User: The target is a DUF3486 family protein from Desulfovibrionaceae.

Target sequence: MGRKSTLRRLPPEIQNEINRILSEGRLTLDELLEHLRGIGVEGVSRSALGRQKQKIDKVAAKLRQSREITSALVRELGEDSTAGEQGRLLVETLRGMVYDHLQECIDEGAPVDPKNLMTLARALKDMAQATRMSQDYELKLKEEARREAERKVEEAASRAAAQSAGLTPEQALERMKAIYRGEA

Starting minibinder: SPLIDELKEKAFDLIEKLAEIYKLMNKKGVSEEIKEEWMKYLKELRKIYARYKEAKKMDEEEKDKEAKKLIKMADKLMKKLKKLEAEILS

Predicted structure:
């Protein structure tokens, strides 16, 4: 995605309507373009709508995949942490900042800053590793479940890092929106 | 607002540093005094972040004034965190 989306220049209510119609999939791109012309919206190309639909479809696919990984991470690190008050408060703070960031991106239609996304992903990875290091191995039978969750976090972090190298800000934003909605 | 964006970035850098130090504390084993100091700094970040969220709702003049104040607090907190990290490593 080398080019900025022209859809972001439109009034927010029009952007929301376009996104809703694209998500529902009941109209073709040509029918949506006719609808926009009918309500007086000009300067929207079929190719811009096509690119937006591709972003939405990618987010939907990634939402199914990443929801399981994100949910597993939250379950393993948050409520099950044996690191005590420090670990619990760190997870609570970090989770809140991630959710707030995603909500801001959704509400403002703004691109996700890849630096901020990667910063939060690295913090999550460090938290998962710290929890494993601090754990007394008296619960050895559950250790395998924790290692699997950590592996999933590492894979998600690696994919996010690799994808950030190739992602536009818009693609990164849609991915983070999917993660946030999957958590709610 | 460029100041609000800068403040947000600093808050994210702070939570990343706090997570790095948390990992270090669990790797090396540290005194209860160091754990309490770390917890104090995490609570400082939580206060800065709560005020950042309120600052976003302010009008532009008050927003910039609050953001400048919070940026100073965030920079000071980062220095404290780096000092704590150095202490743990020494």
């Amino acid at each position: 995605m080398g080019r900025k989306s022209t859809l972001r220049r439109l009034p927010p209510e029009i952007q929301n309507e376009i996104n809703r119609i694209l998500s529902e999939g009941r109209l073709t791109l040509d029918e949506l373009l006719e609808h926009l012309r009918g309500i007086g919206v000009e300067g929207v190309s079929r190719s811009a709508l096509g690119r937006q639909k591709q972003k939405i479809d990618k987010v939907a696919a990634k939402l199914r995949q990443s929801r399981e990984i994100t949910s597993a991470l939250v379950r393993e690190l948050g409520e099950d942490s044996t690191a005590g008050e420090q670990g619990r408060l760190l997870v609570e703070t970090l989770r809140g900042m991630v959710y707030d960031h995603l909500q801001e991106c959704i509400d403002e239609g703004a691109p996700v800053d890849p630096k901020n996304l990667m910063t939060l992903a690295r913090a999550l990875k460090d938290m998962a590793q710290a929890t494993r290091m601090s754990q007394d191995y008296e619960l050895k039978l559950k250790e395998e479940a924790r290692r699997e969750a950590e592996r999933k976090v590492e894979e998600a972090a690696s994919r996010a890092a690799a994808q950030s190298a190739g992602l536009t800000p818009e693609q990164a934003l849609e991915r983070m929106k999917a993660i946030y909605r999957g958590e709610a | 607002s460029p100041l609000i964006d800068e403040l947000k970035e600093k808050a994210f850098d702070l939570i990343e540093k706090l997570a790095e130090i948390y990992k270090l504390m669990n790797k090396k084993g540290v005194s209860e005094e160091i754990k309490e100091e770390w917890m104090k700094y995490l609570k400082e970040l939580r206060k800065i972040y709560a005020r950042y969220k309120e600052a976003k709702k302010m009008d532009e003049e008050e927003k910039d004034k609050e953001a400048k104040k919070l940026i100073k607090m965030a920079d000071k907190l980062m220095k404290k965190l780096k000092k704590l990290e150095a202490e743990i490593l020494s």

Reply: All structures and binding changes discussed here come from computer predictions, with nothing measured in the lab.

User: What happens with A11L, N26W and K35G in the binder?

Reply: On helix 1, A11 grazes target M97 and N26 rests against target A130; on helix 2, K35 brushes target Q86. The modelled interface improves, making this variant the current lead. W26 spreads across target A83, M133, S134 and Y137, G35 makes a backbone hydrogen bond to Q86, and L11 remains peripheral. Binder Y22 gains a hydrogen bond to A83's backbone, while K8 loses target H101. The broad tryptophan ring plausibly buries more surface, though no swap is tested alone.

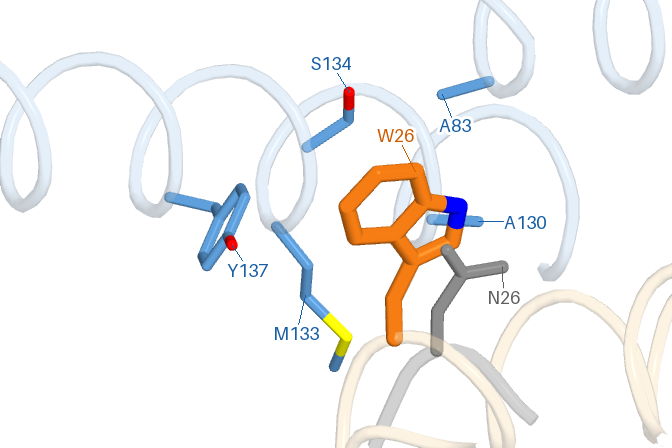
N26W beside target A83, A130, M133, S134 and Y137, with the old side chain gray, the new one orange and target residues blue. Each close-up shows one of several predicted models, with close polar atoms joined by dashes; the text goes by what most predictions agree on, which may be fewer bonds.

User: Building on that, what about E16V, A19I, K53E and K56F?

Reply: E16, K53 and K56 form salt bridges with target R122, D100 and E104, respectively, and A19 sits against target A123. These swaps are expected to hurt badly, and no reliable pose emerges. Likely causes are the lost charge pairs and an acidic E53 facing acidic D100.

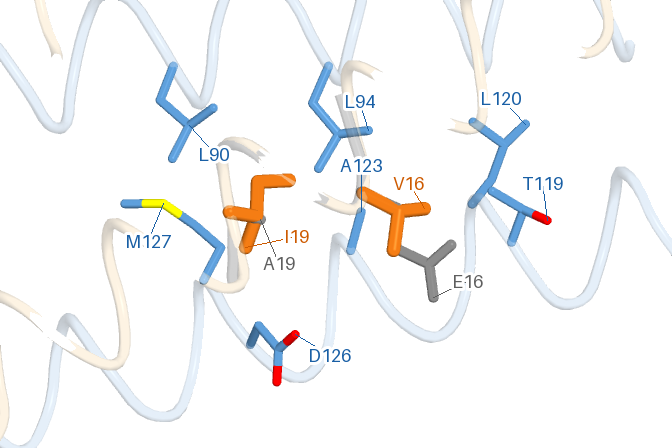
E16V and A19I laid onto the earlier pose, near target T119, A123 and M127.

User: And F12I, E16L and A19V?

Reply: F12 nestles among target M97, H101, N116, T119 and L120, E16 meets T119 and R122, and A19 meets A123. Here the modelled interface deteriorates. I12 makes only glancing contacts, L16 keeps T119 without the salt bridge, and V19 touches target L90. Isoleucine probably cannot fill the space the ring occupies.

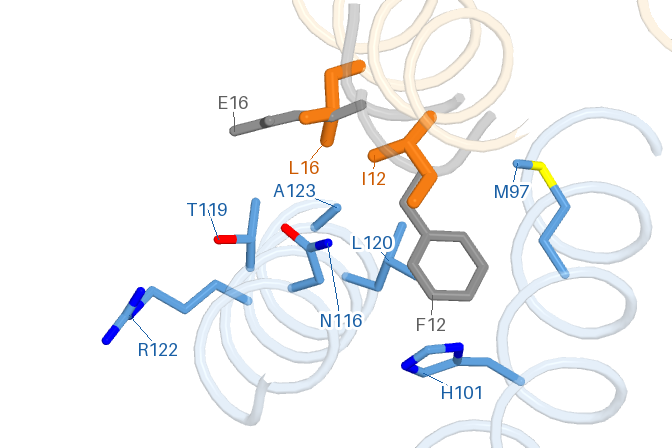
F12I and E16L with target M97, H101, T119 and R122.

User: Suppose F12I comes with I15M and G35K?

Reply: Near F12's site, I15 lies on target L90, T93, L94 and M97, while G35 bonds to target Q86. The combination is expected to hurt. M15 keeps the same partners, but I12 loses M97 and H101, and both the Q86 bond and binder Y22's bond to target A83 disappear. That suggests positions 12 and 35 matter more here than the methionine.

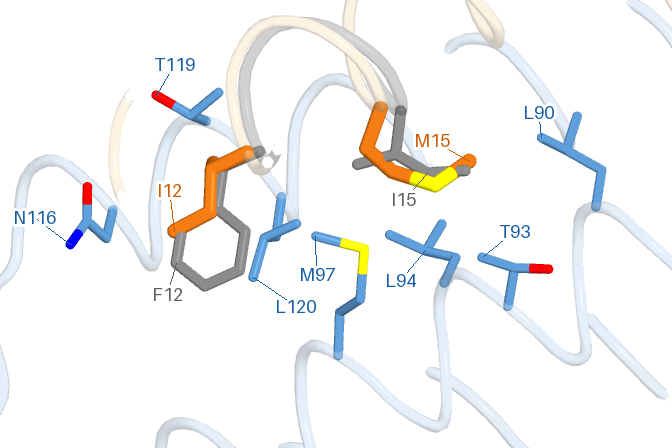
I15M and F12I with target L90, L94, M97 and L120.

User: How do K23L, W26S and L42Y fare?

Reply: K23 forms a salt bridge with target D126, hydrogen-bonds to Q129 and lies along A130 and M133. W26 covers the neighbouring patch, and L42 contacts target L89, L90 and T93. The modelled interface deteriorates sharply, leaving the binder's placement uncertain. Leucine cannot replace lysine's charge, serine offers little surface, and tyrosine may crowd position 42.

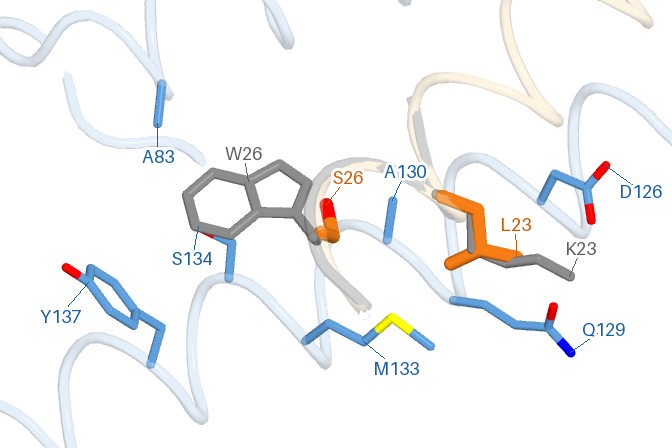
K23L and W26S laid onto the earlier pose, near target D126, Q129, M133 and Y137.

User: What if F12I and G35K are paired with R46Q?

Reply: F12 fills its site around target M97, G35 bonds to Q86, and R46 rests on target L89 and T93, hydrogen-bonding to the latter. This is expected to hurt. Q46 keeps that hydrogen bond, while I12 again loses M97 and H101, and K35 only skims Q86. The shared swaps are the likelier cause, although their effects cannot be separated.

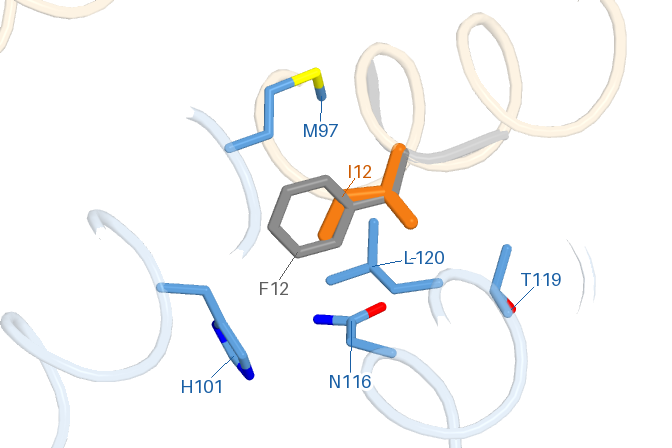
F12I with target M97, H101, N116, T119 and L120.

User: What do E16I, L24I and W26K do?

Reply: E16 pairs with target R122, L24 has no consistent partner, and W26 covers target A83, M133, S134 and Y137. The modelled interface deteriorates, and the binder shifts. I16 now meets target I69, binder K23 reaches target E76, and K26 hardly reaches A83. Losing both the ring and the charge pair may loosen helix 1.

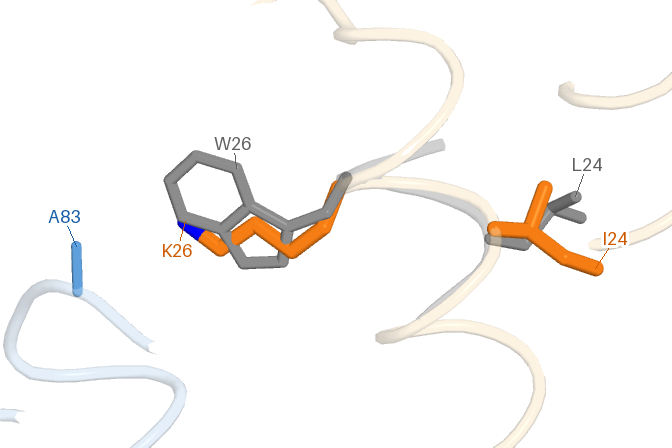
W26K and L24I, with the old binder laid onto the new pose and target A83 drawn.

User: How about E9N, L11Q, A19M and L42N?

Reply: E9 pairs with target K115, though it also sits near acidic D113. L11 grazes target M97, A19 meets A123, and L42 lies on L89, L90 and T93. The variant is expected to hurt severely and has no dependable pose. A polar asparagine against target leucines is one plausible cause, and the lost salt bridge is another.

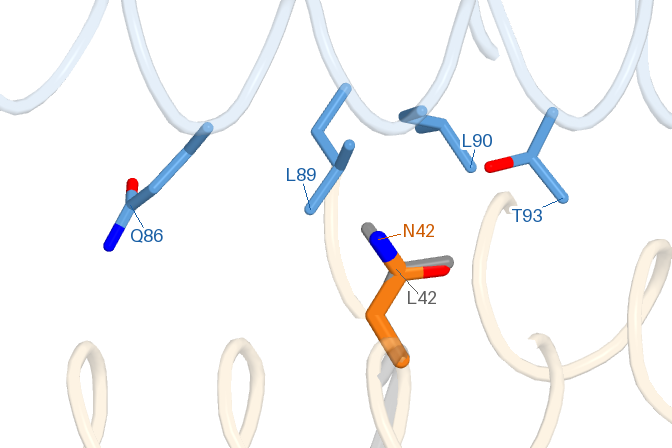
L42N laid onto the earlier pose, near target Q86, L89, L90 and T93.

User: And F12W, I15H and W38Y?

Reply: F12 and I15 share target M97, with I15 also on L90, T93 and L94; W38 touches target Q86 and L90. With these swaps the modelled interface deteriorates. The pose moves, putting W12 against target K62, L94, M97 and V98. H15 adds a hydrogen bond to L90's backbone, Y38 loses L90, and binder E9's salt bridge breaks. The larger ring at 12 may force the rearrangement.

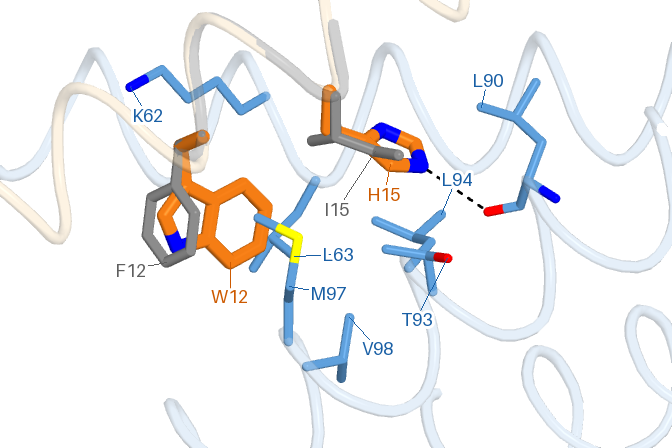
I15H and F12W near target K62, L90, L94 and M97, with the old binder laid onto the new pose.

User: What comes of E16P, E20L and K23S?

Reply: E16 and K23 form salt bridges with target R122 and D126, and E20 just brushes D126. This set is expected to hurt a great deal. P16 keeps only target T119, while L20 and S23 scarcely reach the target. Binder F12 and I15 also lose contacts. Proline probably distorts helix 1, compounding the loss of both charge pairs.

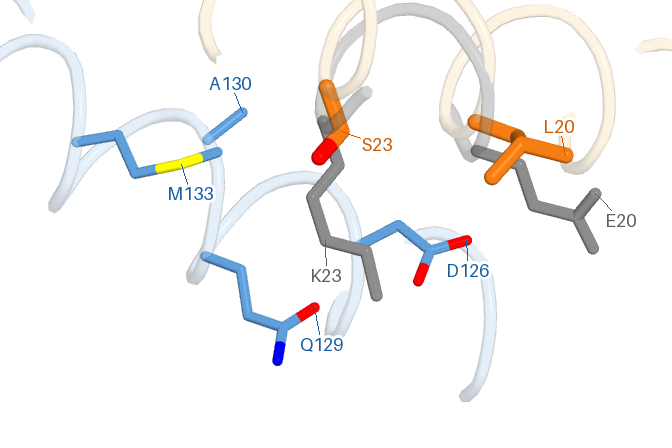
K23S and E20L with target D126, Q129, A130 and M133.

User: What about L11I, F12L, E16L and K53E?

Reply: L11 grazes target M97, F12 sits between M97 and L120, and E16 and K53 pair with target R122 and D100. The modelled interface deteriorates drastically, with no trustworthy pose. Both variants containing K53E lose their pose, consistent with repulsion from D100, but both also remove E16.

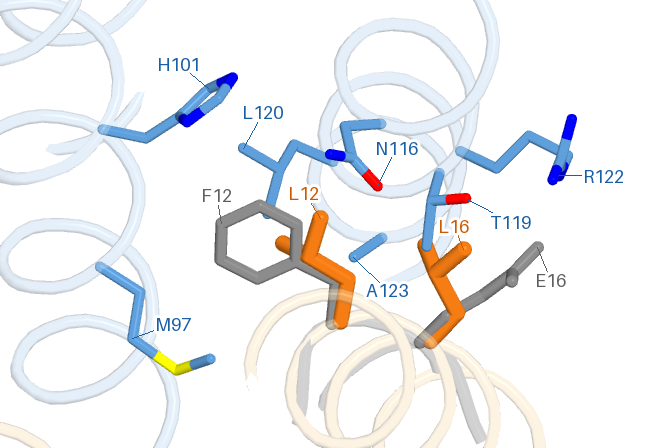
F12L and E16L laid onto the earlier pose, near target M97, H101, T119 and R122.

User: How does the design respond to K23H, W26L and L42F?

Reply: K23 engages target D126 and Q129, W26 covers M133 and Y137, and L42 meets L89, L90 and T93. These changes are expected to hurt greatly, and the binder cannot be placed with confidence. Histidine is shorter than lysine and mostly uncharged, leucine covers less than tryptophan, and phenylalanine may be too bulky. Any of these could contribute.

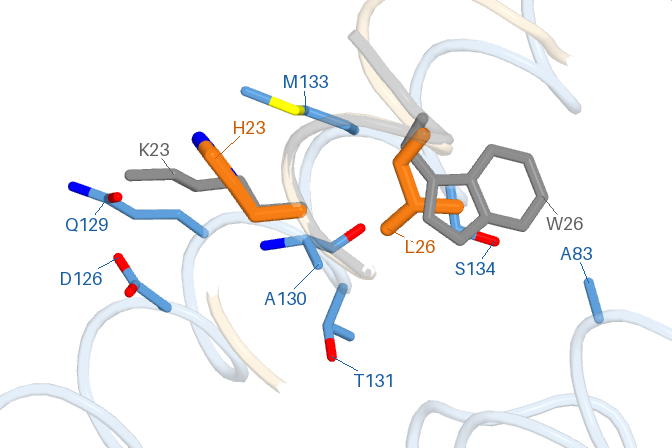
K23H and W26L laid onto the earlier pose, near target D126, Q129, M133 and S134.

User: And E16H, A19F, W38I and L42I?

Reply: E16 contacts target T119 and R122, A19 meets A123, and W38 and L42 share target L90. The modelled interface deteriorates. H16 touches only R122, F19 reaches target L90, V91, L94 and M127, I38 loses contact, and I42 trades T93 for Q86. Binder I15 loses L90, so the new ring may be displacing existing packing.

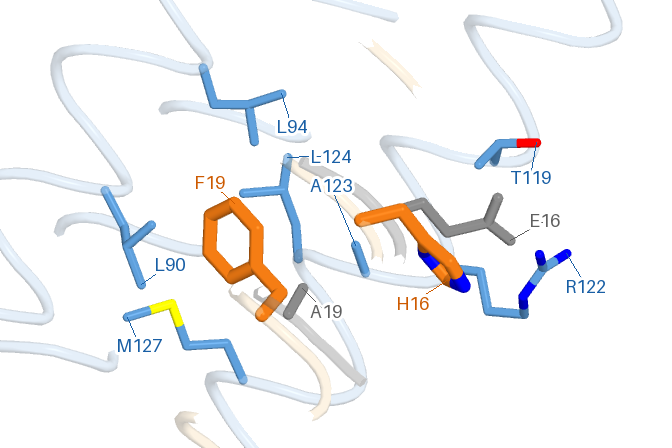
A19F and E16H with target L90, L94, R122 and M127.

User: What happens on helix 2 with W38S, M39H and Y49M?

Reply: W38 touches target Q86 and L90, M39 touches E85, Q86 and L89, and Y49 lies on target M97 while hydrogen-bonding to D100. The swaps are expected to hurt heavily, and no convincing pose remains. Methionine lacks tyrosine's hydroxyl, and the other swaps remove hydrophobic surface, which probably weakens this helix at separate points.

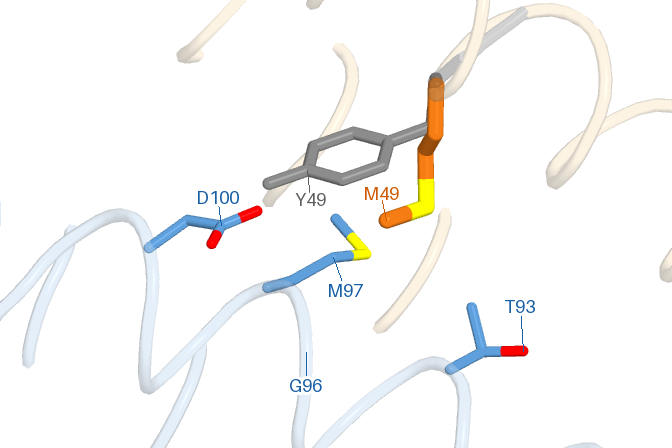
Y49M laid onto the earlier pose, near target T93, G96, M97 and D100.

User: What about I15D, K23I and K43I?

Reply: I15 occupies the patch of target L90, T93, L94 and M97, K23 pairs with target D126, and K43 touches target L89. The modelled interface deteriorates markedly, and the pose is unresolved. Burying aspartate among hydrophobic side chains is likely costly, as is leaving D126 without its lysine.

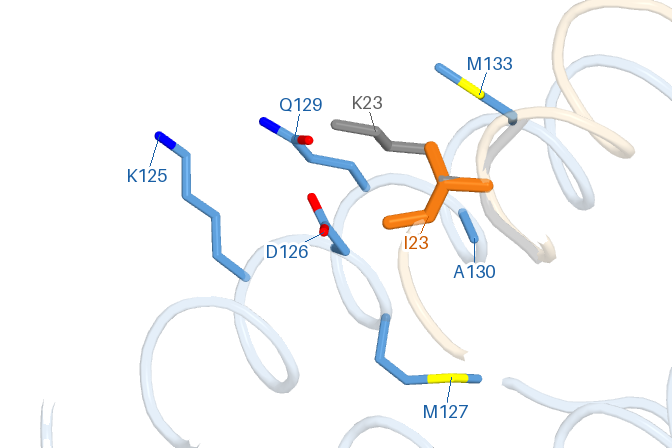
K23I laid onto the earlier pose, near target D126, Q129, A130 and M133.

User: And K8R, E16H, W38L and M73E?

Reply: K8 and E16 pair with target E104 and R122, W38 touches target Q86 and L90, and M73, on helix 3, has no regular target contact. The variant is expected to help and becomes the current lead. R8 rests on target H101, while H16 lies against T119, R122 and A123 and hydrogen-bonds to D126. Binder A19 gains target M127; L38 and E73 make no lasting contact.

Histidine's fit may outweigh the lost salt bridges. It makes no such bond in the earlier variant with A19F, so its value probably depends on its neighbours, and no swap can take sole credit.

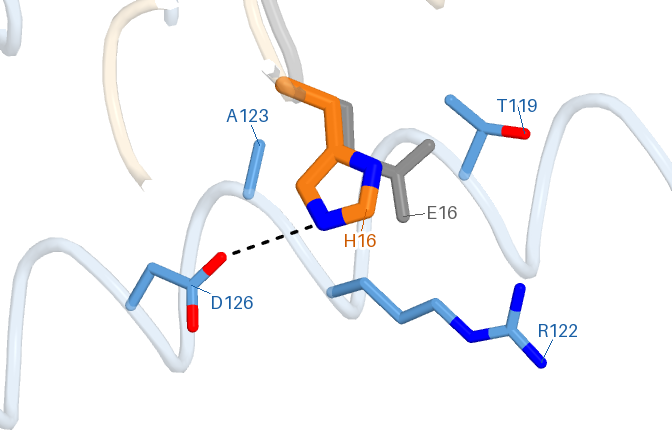
E16H with target T119, R122, A123 and D126.

User: From there, what do R8T, W26M and R46Y do?

Reply: R8 rests on target H101, W26 spans A83, M133, S134 and Y137, and R46 hydrogen-bonds to target T93. The modelled interface deteriorates steeply. T8 makes only faint contacts, M26 gains A130 but loses A83 and Y137, and Y46 moves to target T70, S71 and V74. Binder F12 and I15 lose partners too, suggesting that the disruption spreads into the central packing.

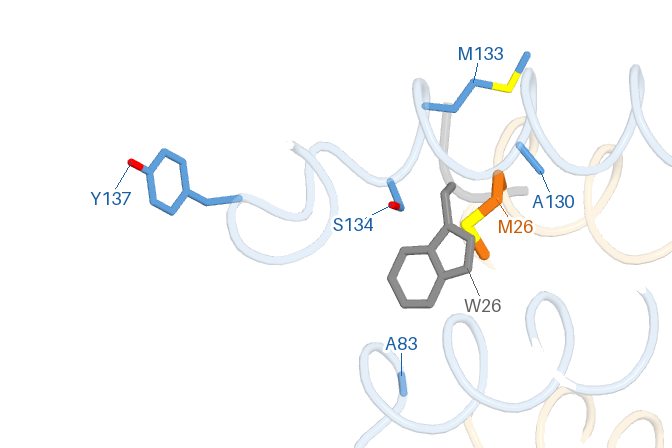
W26M with target A83, A130, M133, S134 and Y137.

User: Which design is best overall?

Reply: It carries A11L, N26W and K35G together with K8R, E16H, W38L and M73E. Its predicted interface is confident and far better than the starting one.

Final sequence: SPLIDELREKLFDLIHKLAEIYKLMWKKGVSEEIGEELMKYLKELRKIYARYKEAKKMDEEEKDKEAKKLIKEADKLMKKLKKLEAEILS

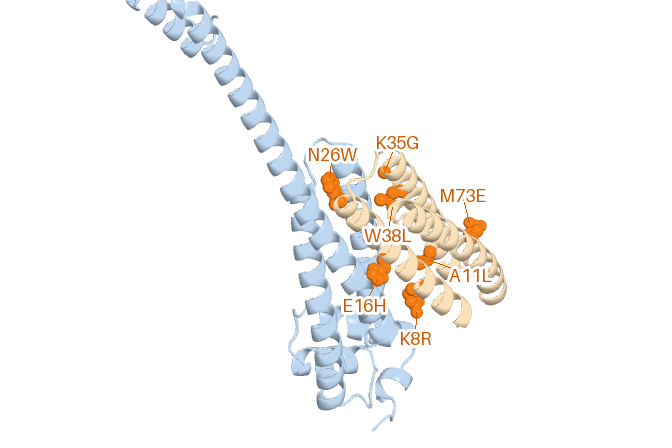
The whole final complex, with the target pale blue, the binder pale orange and side chains that differ from the start as orange spheres.

User: What does this target want from a binder?

Reply: The predictions favor a well-fitted hydrophobic centre: binder F12 between target M97 and L120, I15 and L42 around target L90 and T93, and a small A19 against target A123. At one end, they favor binder Y22 and a broad W26 around target A83, with G35 bonding to target Q86.

Around that centre, they favor binder K23 and H16 facing target D126, R46 bonding to target T93, and Y49 and K53 facing target D100. Binder E9 and K56 supply opposite charges to target K115 and E104. A tryptophan at 38 appears dispensable.

Because swaps always come in groups, the cautions are inferences. The predictions favor keeping the rings at 12 and 26 and the lysine at 23, while avoiding bulk at 19 and 42, an acid at 15 or 53, and proline within helix 1.